# Side-chain changes in a nanobody modelled against a *Methylocystis* chagasin-domain protein

## Starting design

The starting design is a 126-residue nanobody (VHH) that lays its CDR3 along a β-strand of the target, with CDR2 resting on a nearby strand. The target is the proteinase inhibitor I42 chagasin domain-containing protein from *Methylocystis*, and the sequence shown may be one domain of it. All structures are predictions, and every binding outcome is inferred from them rather than measured.

Target sequence: MVREMAIAALLLASPALADETLRLRPGASTTLRLSETPSTGYTWRLDTAASAGLDHLQIVDGGHQRGKNLPGAPGQRLWTLRARTPGTATIRFAYQRPWEPDPVETRAVVVEISP

Starting nanobody: QVQLVETGGGLVQPGGSLRLSCTASGFTFDDYAMNWVRQAPGKGLEWLSGITGVGDITYYADSVKGRFTISRDNAKNTLYLQMNSLQPDDTAVYFCAKGYLVYDGGGWGFGAMDYWGQGTQVTVSS

Co-folded model of the target and the binder:
Amino acid sequence: MVREMAIAALLLASPALADETLRLRPGASTTLRLSETPSTGYTWRLDTAASAGLDHLQIVDGGHQRGKNLPGAPGQRLWTLRARTPGTATIRFAYQRPWEPDPVETRAVVVEISP
Amino acid sequence: QVQLVETGGGLVQPGGSLRLSCTASGFTFDDYAMNWVRQAPGKGLEWLSGITGVGDITYYADSVKGRFTISRDNAKNTLYLQMNSLQPDDTAVYFCAKGYLVYDGGGWGFGAMDYWGQGTQVTVSS
Repeated sequence: MVREMAIAALLLASPALADETLRLRPGASTTLRLSETPSTGYTWRLDTAASAGLDHLQIVDGGHQRGKNLPGAPGQRLWTLRARTPGTATIRFAYQRPWEPDPVETRAVVVEISP
Repeated sequence: QVQLVETGGGLVQPGGSLRLSCTASGFTFDDYAMNWVRQAPGKGLEWLSGITGVGDITYYADSVKGRFTISRDNAKNTLYLQMNSLQPDDTAVYFCAKGYLVYDGGGWGFGAMDYWGQGTQVTVSS
């Protein structure tokens, strides 16, 4: 008997859900805060190759904001997102050391922009 | 009060190298991205390069990629620009600037610059 091809249906399946979904109007801004400890060598980076629809946004790397005035204390990486044009962006961030090829953590944020 | 002081400019022949320094005071240096921009005679400002506060990520304009290297020493509150293979078109006043790194879908660049220094003249001439 002939097996049916189920692979075509799987090609339309979405990847795993985003860690966060934001809804913005064109011109609106919001700031994401991602916990990081740069003294370990790990920082959050924008992974432009793994992201989609970034032309709908302007993304500002606000850098590291310290949380406590203690050596080695964790802080926050600040990312300001400004919605430019209607559409959908999927922003992927990677938590990694610059000398290592693979991140130890990733984060996906979907931004839906509509009037 | 924020102060940025550029040094290291001068006269150099085509193909030569210079290293610029920018000493910062009046703010927590490693909390902020830093940038190099230049202004050639009669021209507007041109963003050249940026570096994150920690110094882990660097960005370059296409016009200088491969020739210029940005770095920082956060213990000394100092930003650097190593410039190699200099050509007459690189003649400009060079400024370091405290500002934000921005991605606009086409690449990295700068947004608003809060503060910049007095500049240092670089002249590339035979």

Numbering runs sequentially along each chain and follows no antibody scheme. In CDR3, binder L101 and Y103 form backbone-to-backbone hydrogen bonds with target D61 and I59, respectively. Binder Y100 lies against target V60, V102 against target Q58 and V60, and Y103 against target L46, T48 and L54. Binder W108 meets target L46 and D61, and a backbone hydrogen bond links binder D104 to target R84. In CDR2, D56 and I57 touch target T43 and R45, respectively.

Each mutant is built on and compared with the best design so far, called the incumbent.

## V102I

The V102I mutant ranks lower than the starting design. Binder V102 sits against target Q58 and V60, between the CDR3 residues that pair with the target backbone. Isoleucine adds only a methylene group, yet the mutant cannot be placed on the target with confidence. There may be little spare room beside the paired strands.

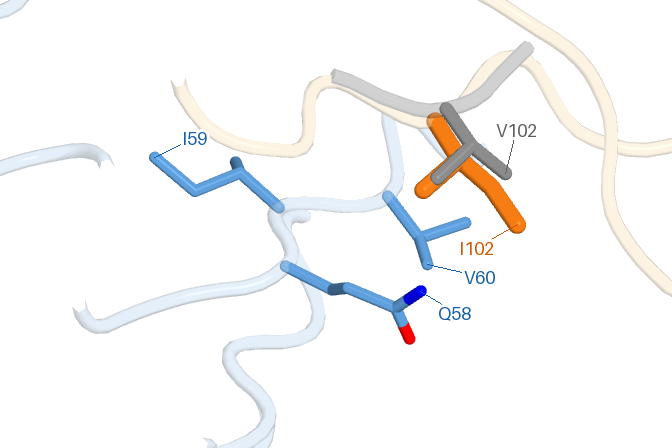
V102I beside target Q58, I59 and V60, with the old side chain in gray, the new one in orange and target residues in blue. Each close-up shows one of several predicted models, with close polar atoms joined by dashes; the text counts only contacts that most of the models share.

## Y103F

Predicted affinity decreases with Y103F. This CDR3 tyrosine covers target L46, T48 and L54, whereas the phenylalanine mutant has no reliable binding geometry. Because the ring is retained, the result suggests that the hydroxyl matters, although no hydrogen bond to it is identified that would explain why.

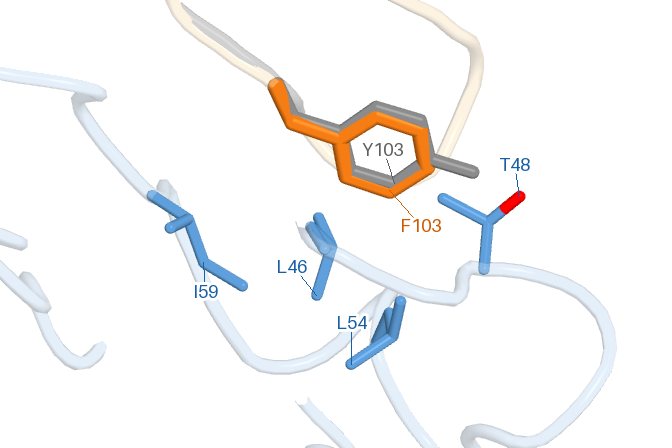
Y103F with target L46, T48, L54 and I59.

## Y103M

Y103M is predicted to bind more weakly, so the starting design remains the incumbent. Methionine could in principle suit the largely nonpolar patch at target L46, T48 and L54, but the predicted complex is too uncertain to assign contacts. Together with Y103F, this implies that hydrophobicity alone does not replace tyrosine.

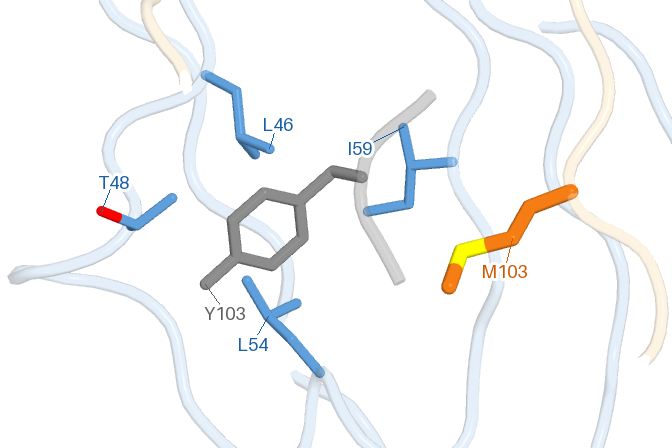
Y103M, superimposed on the earlier design's pose, with target L46, T48, L54 and I59.

## D56I/W108L

The double mutant D56I/W108L ranks far lower. In the incumbent, CDR2 residue D56 touches target T43, and CDR3 residue W108 lies against target L46 and D61. The mutant loses a charge at one site and a broad aromatic ring at the other, and it adopts no convincing pose. Either change, or both, could be responsible.

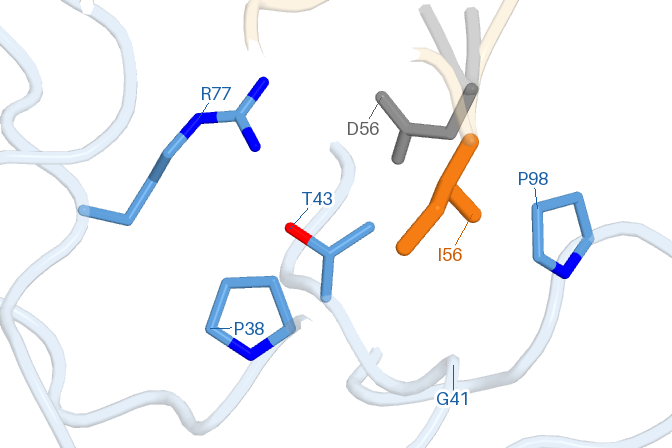
D56I near target P38, G41, T43, R77 and P98.

## D56L

D56L is predicted to bind far more tightly and becomes the incumbent. Where aspartate touches only target T43, leucine also reaches G41, P98 and W99. Elsewhere, binder I57 gains target T43 and binder Y100 gains target G62, while binder W108 loses its contact with target D61.

Glycine, proline, tryptophan and the threonine methyl group offer a mostly nonpolar surface. Leucine can probably cover it without the cost of stripping water from a carboxylate.

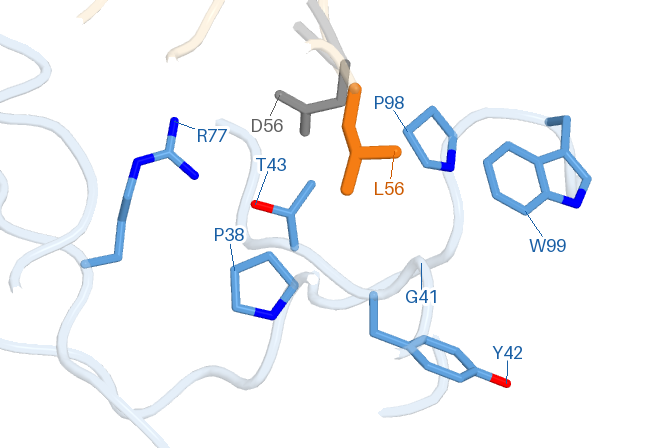
D56L among target P38, G41, Y42, T43, R77, P98 and W99.

## F110P

Added to D56L, F110P is predicted to be beneficial and is carried forward. Neither phenylalanine nor proline at this CDR3 position makes a persistent contact with the target, so the contacts do not explain the gain. Proline restricts the backbone and might favor the loop's bound shape.

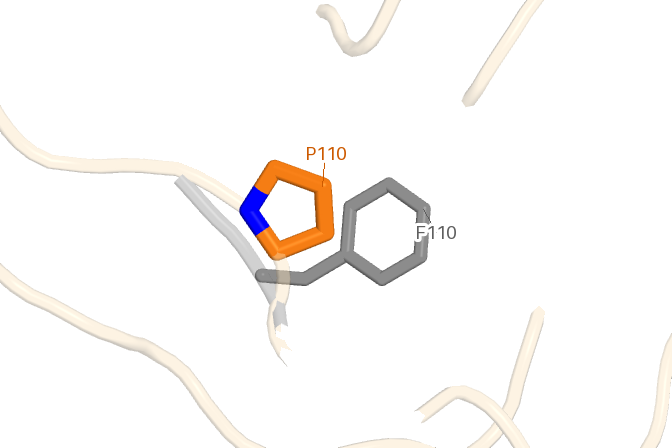
F110P in the binder, with no target residue close enough to be drawn.

## L56S/Y103I

Predicted affinity decreases sharply for L56S/Y103I. In the incumbent, binder L56 covers target P38, G41 and T43, and binder Y103 covers target L46, T48 and L54. No dependable pose emerges for the mutant. Small, polar serine offers less nonpolar surface, and isoleucine lacks the tyrosine ring and hydroxyl. Both patches plausibly suffer, but their shares of the loss cannot be separated.

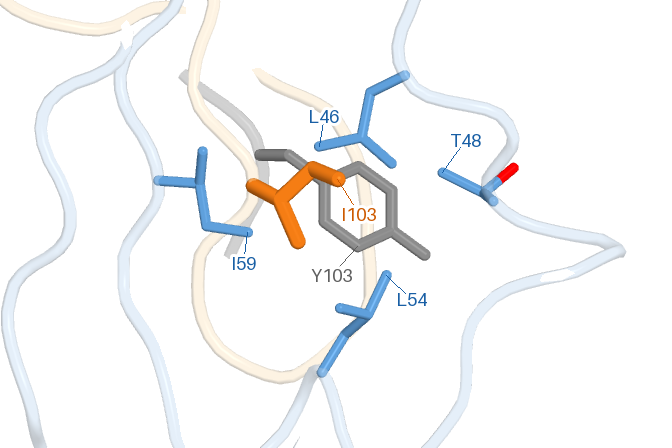
Y103I with target L46, T48, L54 and I59.

## G105E

G105E is predicted to be neutral and is not retained. The CDR3 glycine only grazes target L54, D55 and L57, whereas glutamate rests against target R84 and forms a salt bridge with it. Neighboring binder D104 trades its backbone hydrogen bond to R84 for a salt bridge, and it also contacts and hydrogen-bonds to target Q58.

The cost of desolvating and ordering charged side chains may offset these additions. More polar contacts in a model need not mean a higher rank.

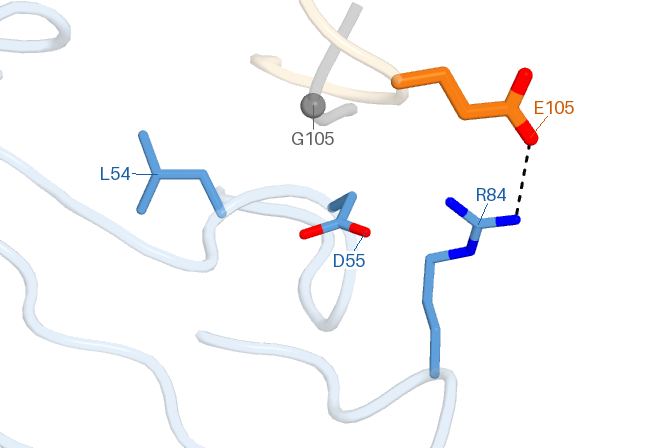
G105E near target L54, D55 and R84.

## W108R

The W108R mutant is predicted to bind far worse. The incumbent's tryptophan lies against target L46, and with arginine the nanobody's placement becomes uncertain. Although target D61 is nearby as a possible charge partner, a flexible cation is probably a poor substitute for an indole ring against leucine.

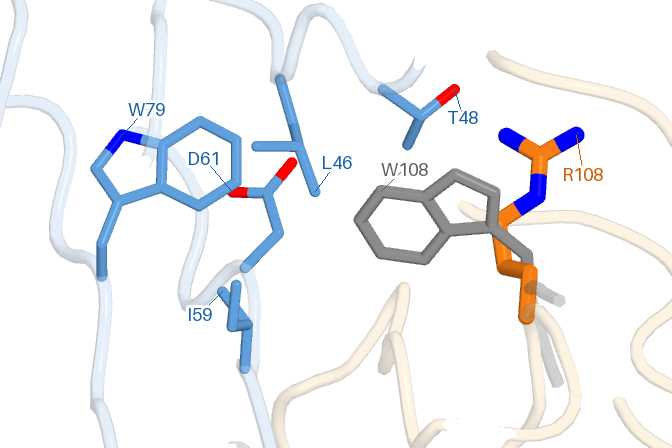
W108R with target L46, T48, I59, D61 and W79.

## L56T/L101Y

L56T/L101Y ranks far below the incumbent. Before the changes, binder L56 contacts target P38, G41 and T43, and binder L101 pairs with the backbone of target D61. Afterwards, the complex cannot be modelled reliably. Threonine may be too short and polar for the first site, or tyrosine may disturb the strand pairing, but neither change is tested alone.

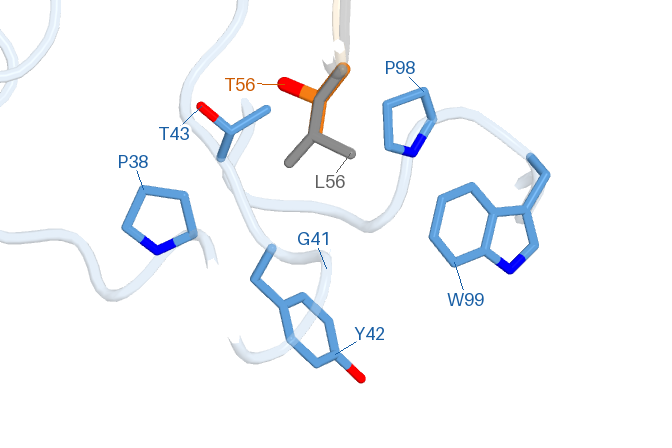
L56T, superimposed on the earlier design's pose, with target P38, G41, Y42, T43, P98 and W99.

## W108T

W108T is predicted to be strongly deleterious. Threonine gives up the tryptophan's contact with target L46 and finds no lasting partner of its own. A new contact between binder D31 and target R66 does not compensate. Since a small neutral residue and a long charged one both fare badly, loss of the indole is the likely common cause.

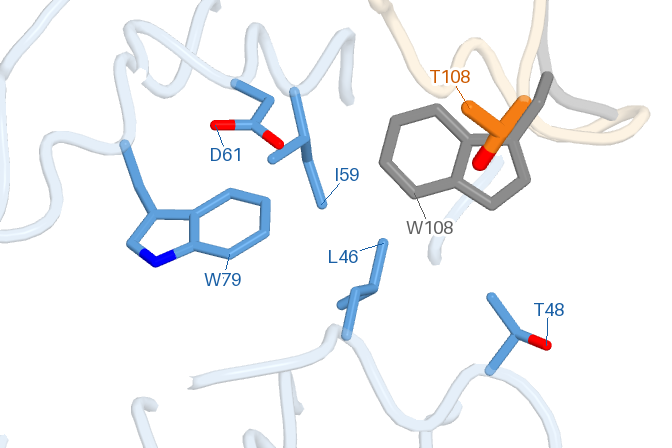
W108T with target L46, T48, I59, D61 and W79.

## T28S

Predicted affinity is essentially unchanged by T28S, and the incumbent stays. This CDR1 threonine only brushes target R66, and serine makes no consistent contact. A methyl group at this edge of the interface appears to matter little.

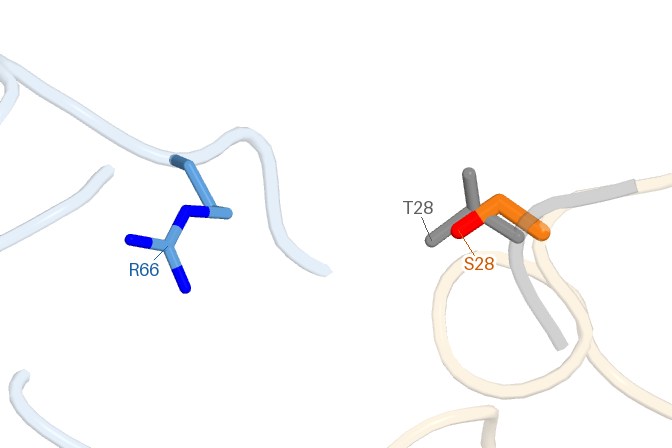
T28S near target R66.

## V102F

With V102F, the nanobody is predicted to bind far more weakly. Phenylalanine touches the same target residues as valine, Q58 and V60, so a lost partner does not explain the drop. As with V102I, a larger side chain may fit poorly where CDR3 runs close to the target strand.

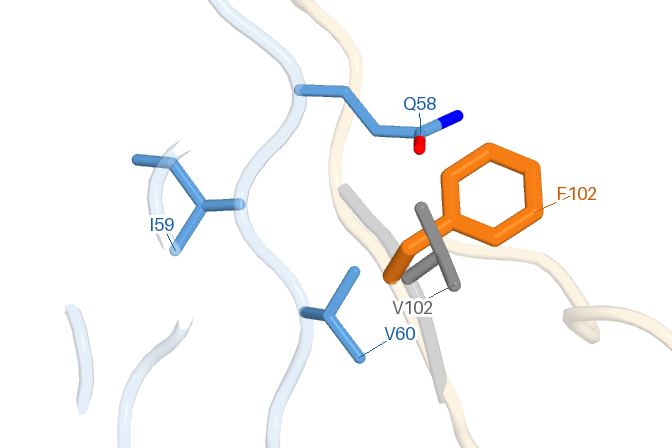
V102F beside target Q58, I59 and V60.

## T52N

The CDR2 change T52N ranks lower and is set aside. Threonine and asparagine both make only glancing contact with target D61 and R77, so the amide gains no clear polar interaction with either charged residue. Binder I57 also loses its contact with target R45, although this need not be the cause of the decline.

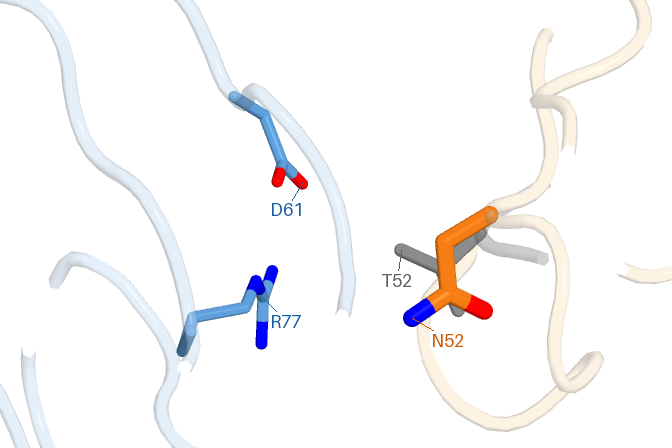
T52N near target D61 and R77.

## T52I/L101H

Predicted affinity increases with T52I/L101H, and both changes enter the incumbent. Binder I52, like threonine, only skims target D61 and R77, while binder H101 keeps the backbone hydrogen bond with target D61. Binder V54 gains a contact with target H64, whereas binder I57 and Y100 lose target R45 and G62, respectively.

The changed residues keep their partners, so the benefit may come from a small adjustment of the loops, and it cannot be assigned to either change. The R45 contact disappears here as it does in T52N, which makes it a weak explanation for that mutant's lower rank.

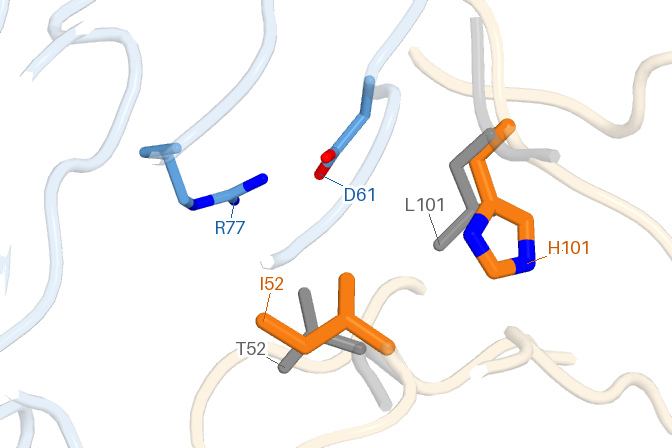
T52I and L101H with target D61 and R77.

## W108M

W108M is predicted to bind much worse and is not kept. In the current incumbent, binder W108 spans target L46, D61 and W79, while the methionine mutant yields no trustworthy pose. Methionine is sizeable and nonpolar, so the result suggests that the site depends on the breadth and rigidity of tryptophan as well as its hydrophobicity.

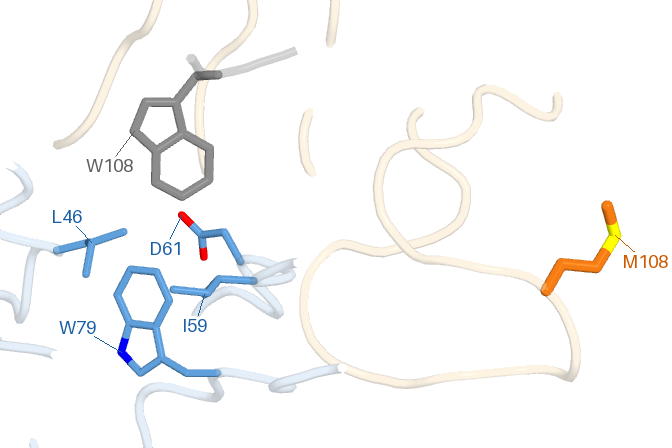
W108M, superimposed on the earlier design's pose, with target L46, I59, D61 and W79.

## Final design: T52I/D56L/L101H/F110P

The best design overall carries T52I/D56L/L101H/F110P. It ranks far higher than the starting design, and its interface is predicted with confidence.

Final nanobody: QVQLVETGGGLVQPGGSLRLSCTASGFTFDDYAMNWVRQAPGKGLEWLSGIIGVGLITYYADSVKGRFTISRDNAKNTLYLQMNSLQPDDTAVYFCAKGYHVYDGGGWGPGAMDYWGQGTQVTVSS

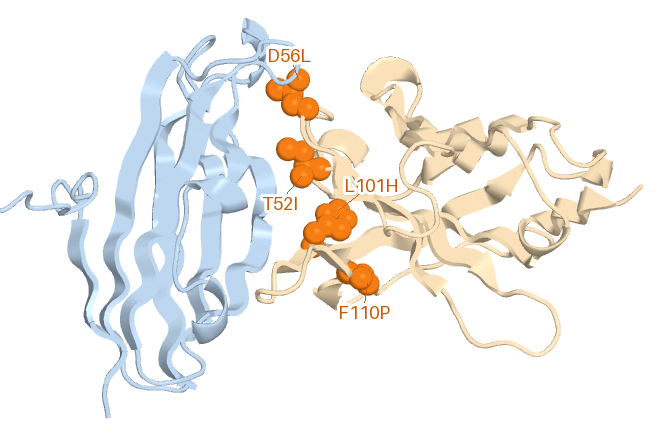
The final complex, with the target in pale blue, the binder in pale orange and the side chains of T52I/D56L/L101H/F110P as orange spheres.

The predictions favor a binder whose CDR3 pairs with the target backbone at I59 and D61, through binder Y103 and H101. Around that pairing, they favor tyrosine at binder position 103 against target L46, T48 and L54, tryptophan at 108 against target L46, D61 and W79, and a compact valine at 102 beside target Q58. In CDR2, they strongly prefer leucine to aspartate at position 56, where it covers target P38, G41, T43 and P98. Proline at binder position 110 is favored without a steady target contact, and I52 and H101 are supported only as a pair.

Other contacts in the final model are not probed by any change. Binder D30 and D31 form salt bridges with target R66, binder Y59 hydrogen-bonds to target D61, and binder D104 keeps its backbone hydrogen bond to target R84. Binder V54 lies against target P38 and H64, I57 against target T43, and Y100 against target V60.

On the binder, the predictions argue against replacing W108 or Y103, enlarging V102, or placing asparagine at 52. Small polar residues at 56 also look unfavorable, although serine and threonine appear only in double mutants. Extra salt bridges to target R84 bring no evident gain, and the models instead favor closely fitted nonpolar and aromatic side chains around an intact backbone pairing.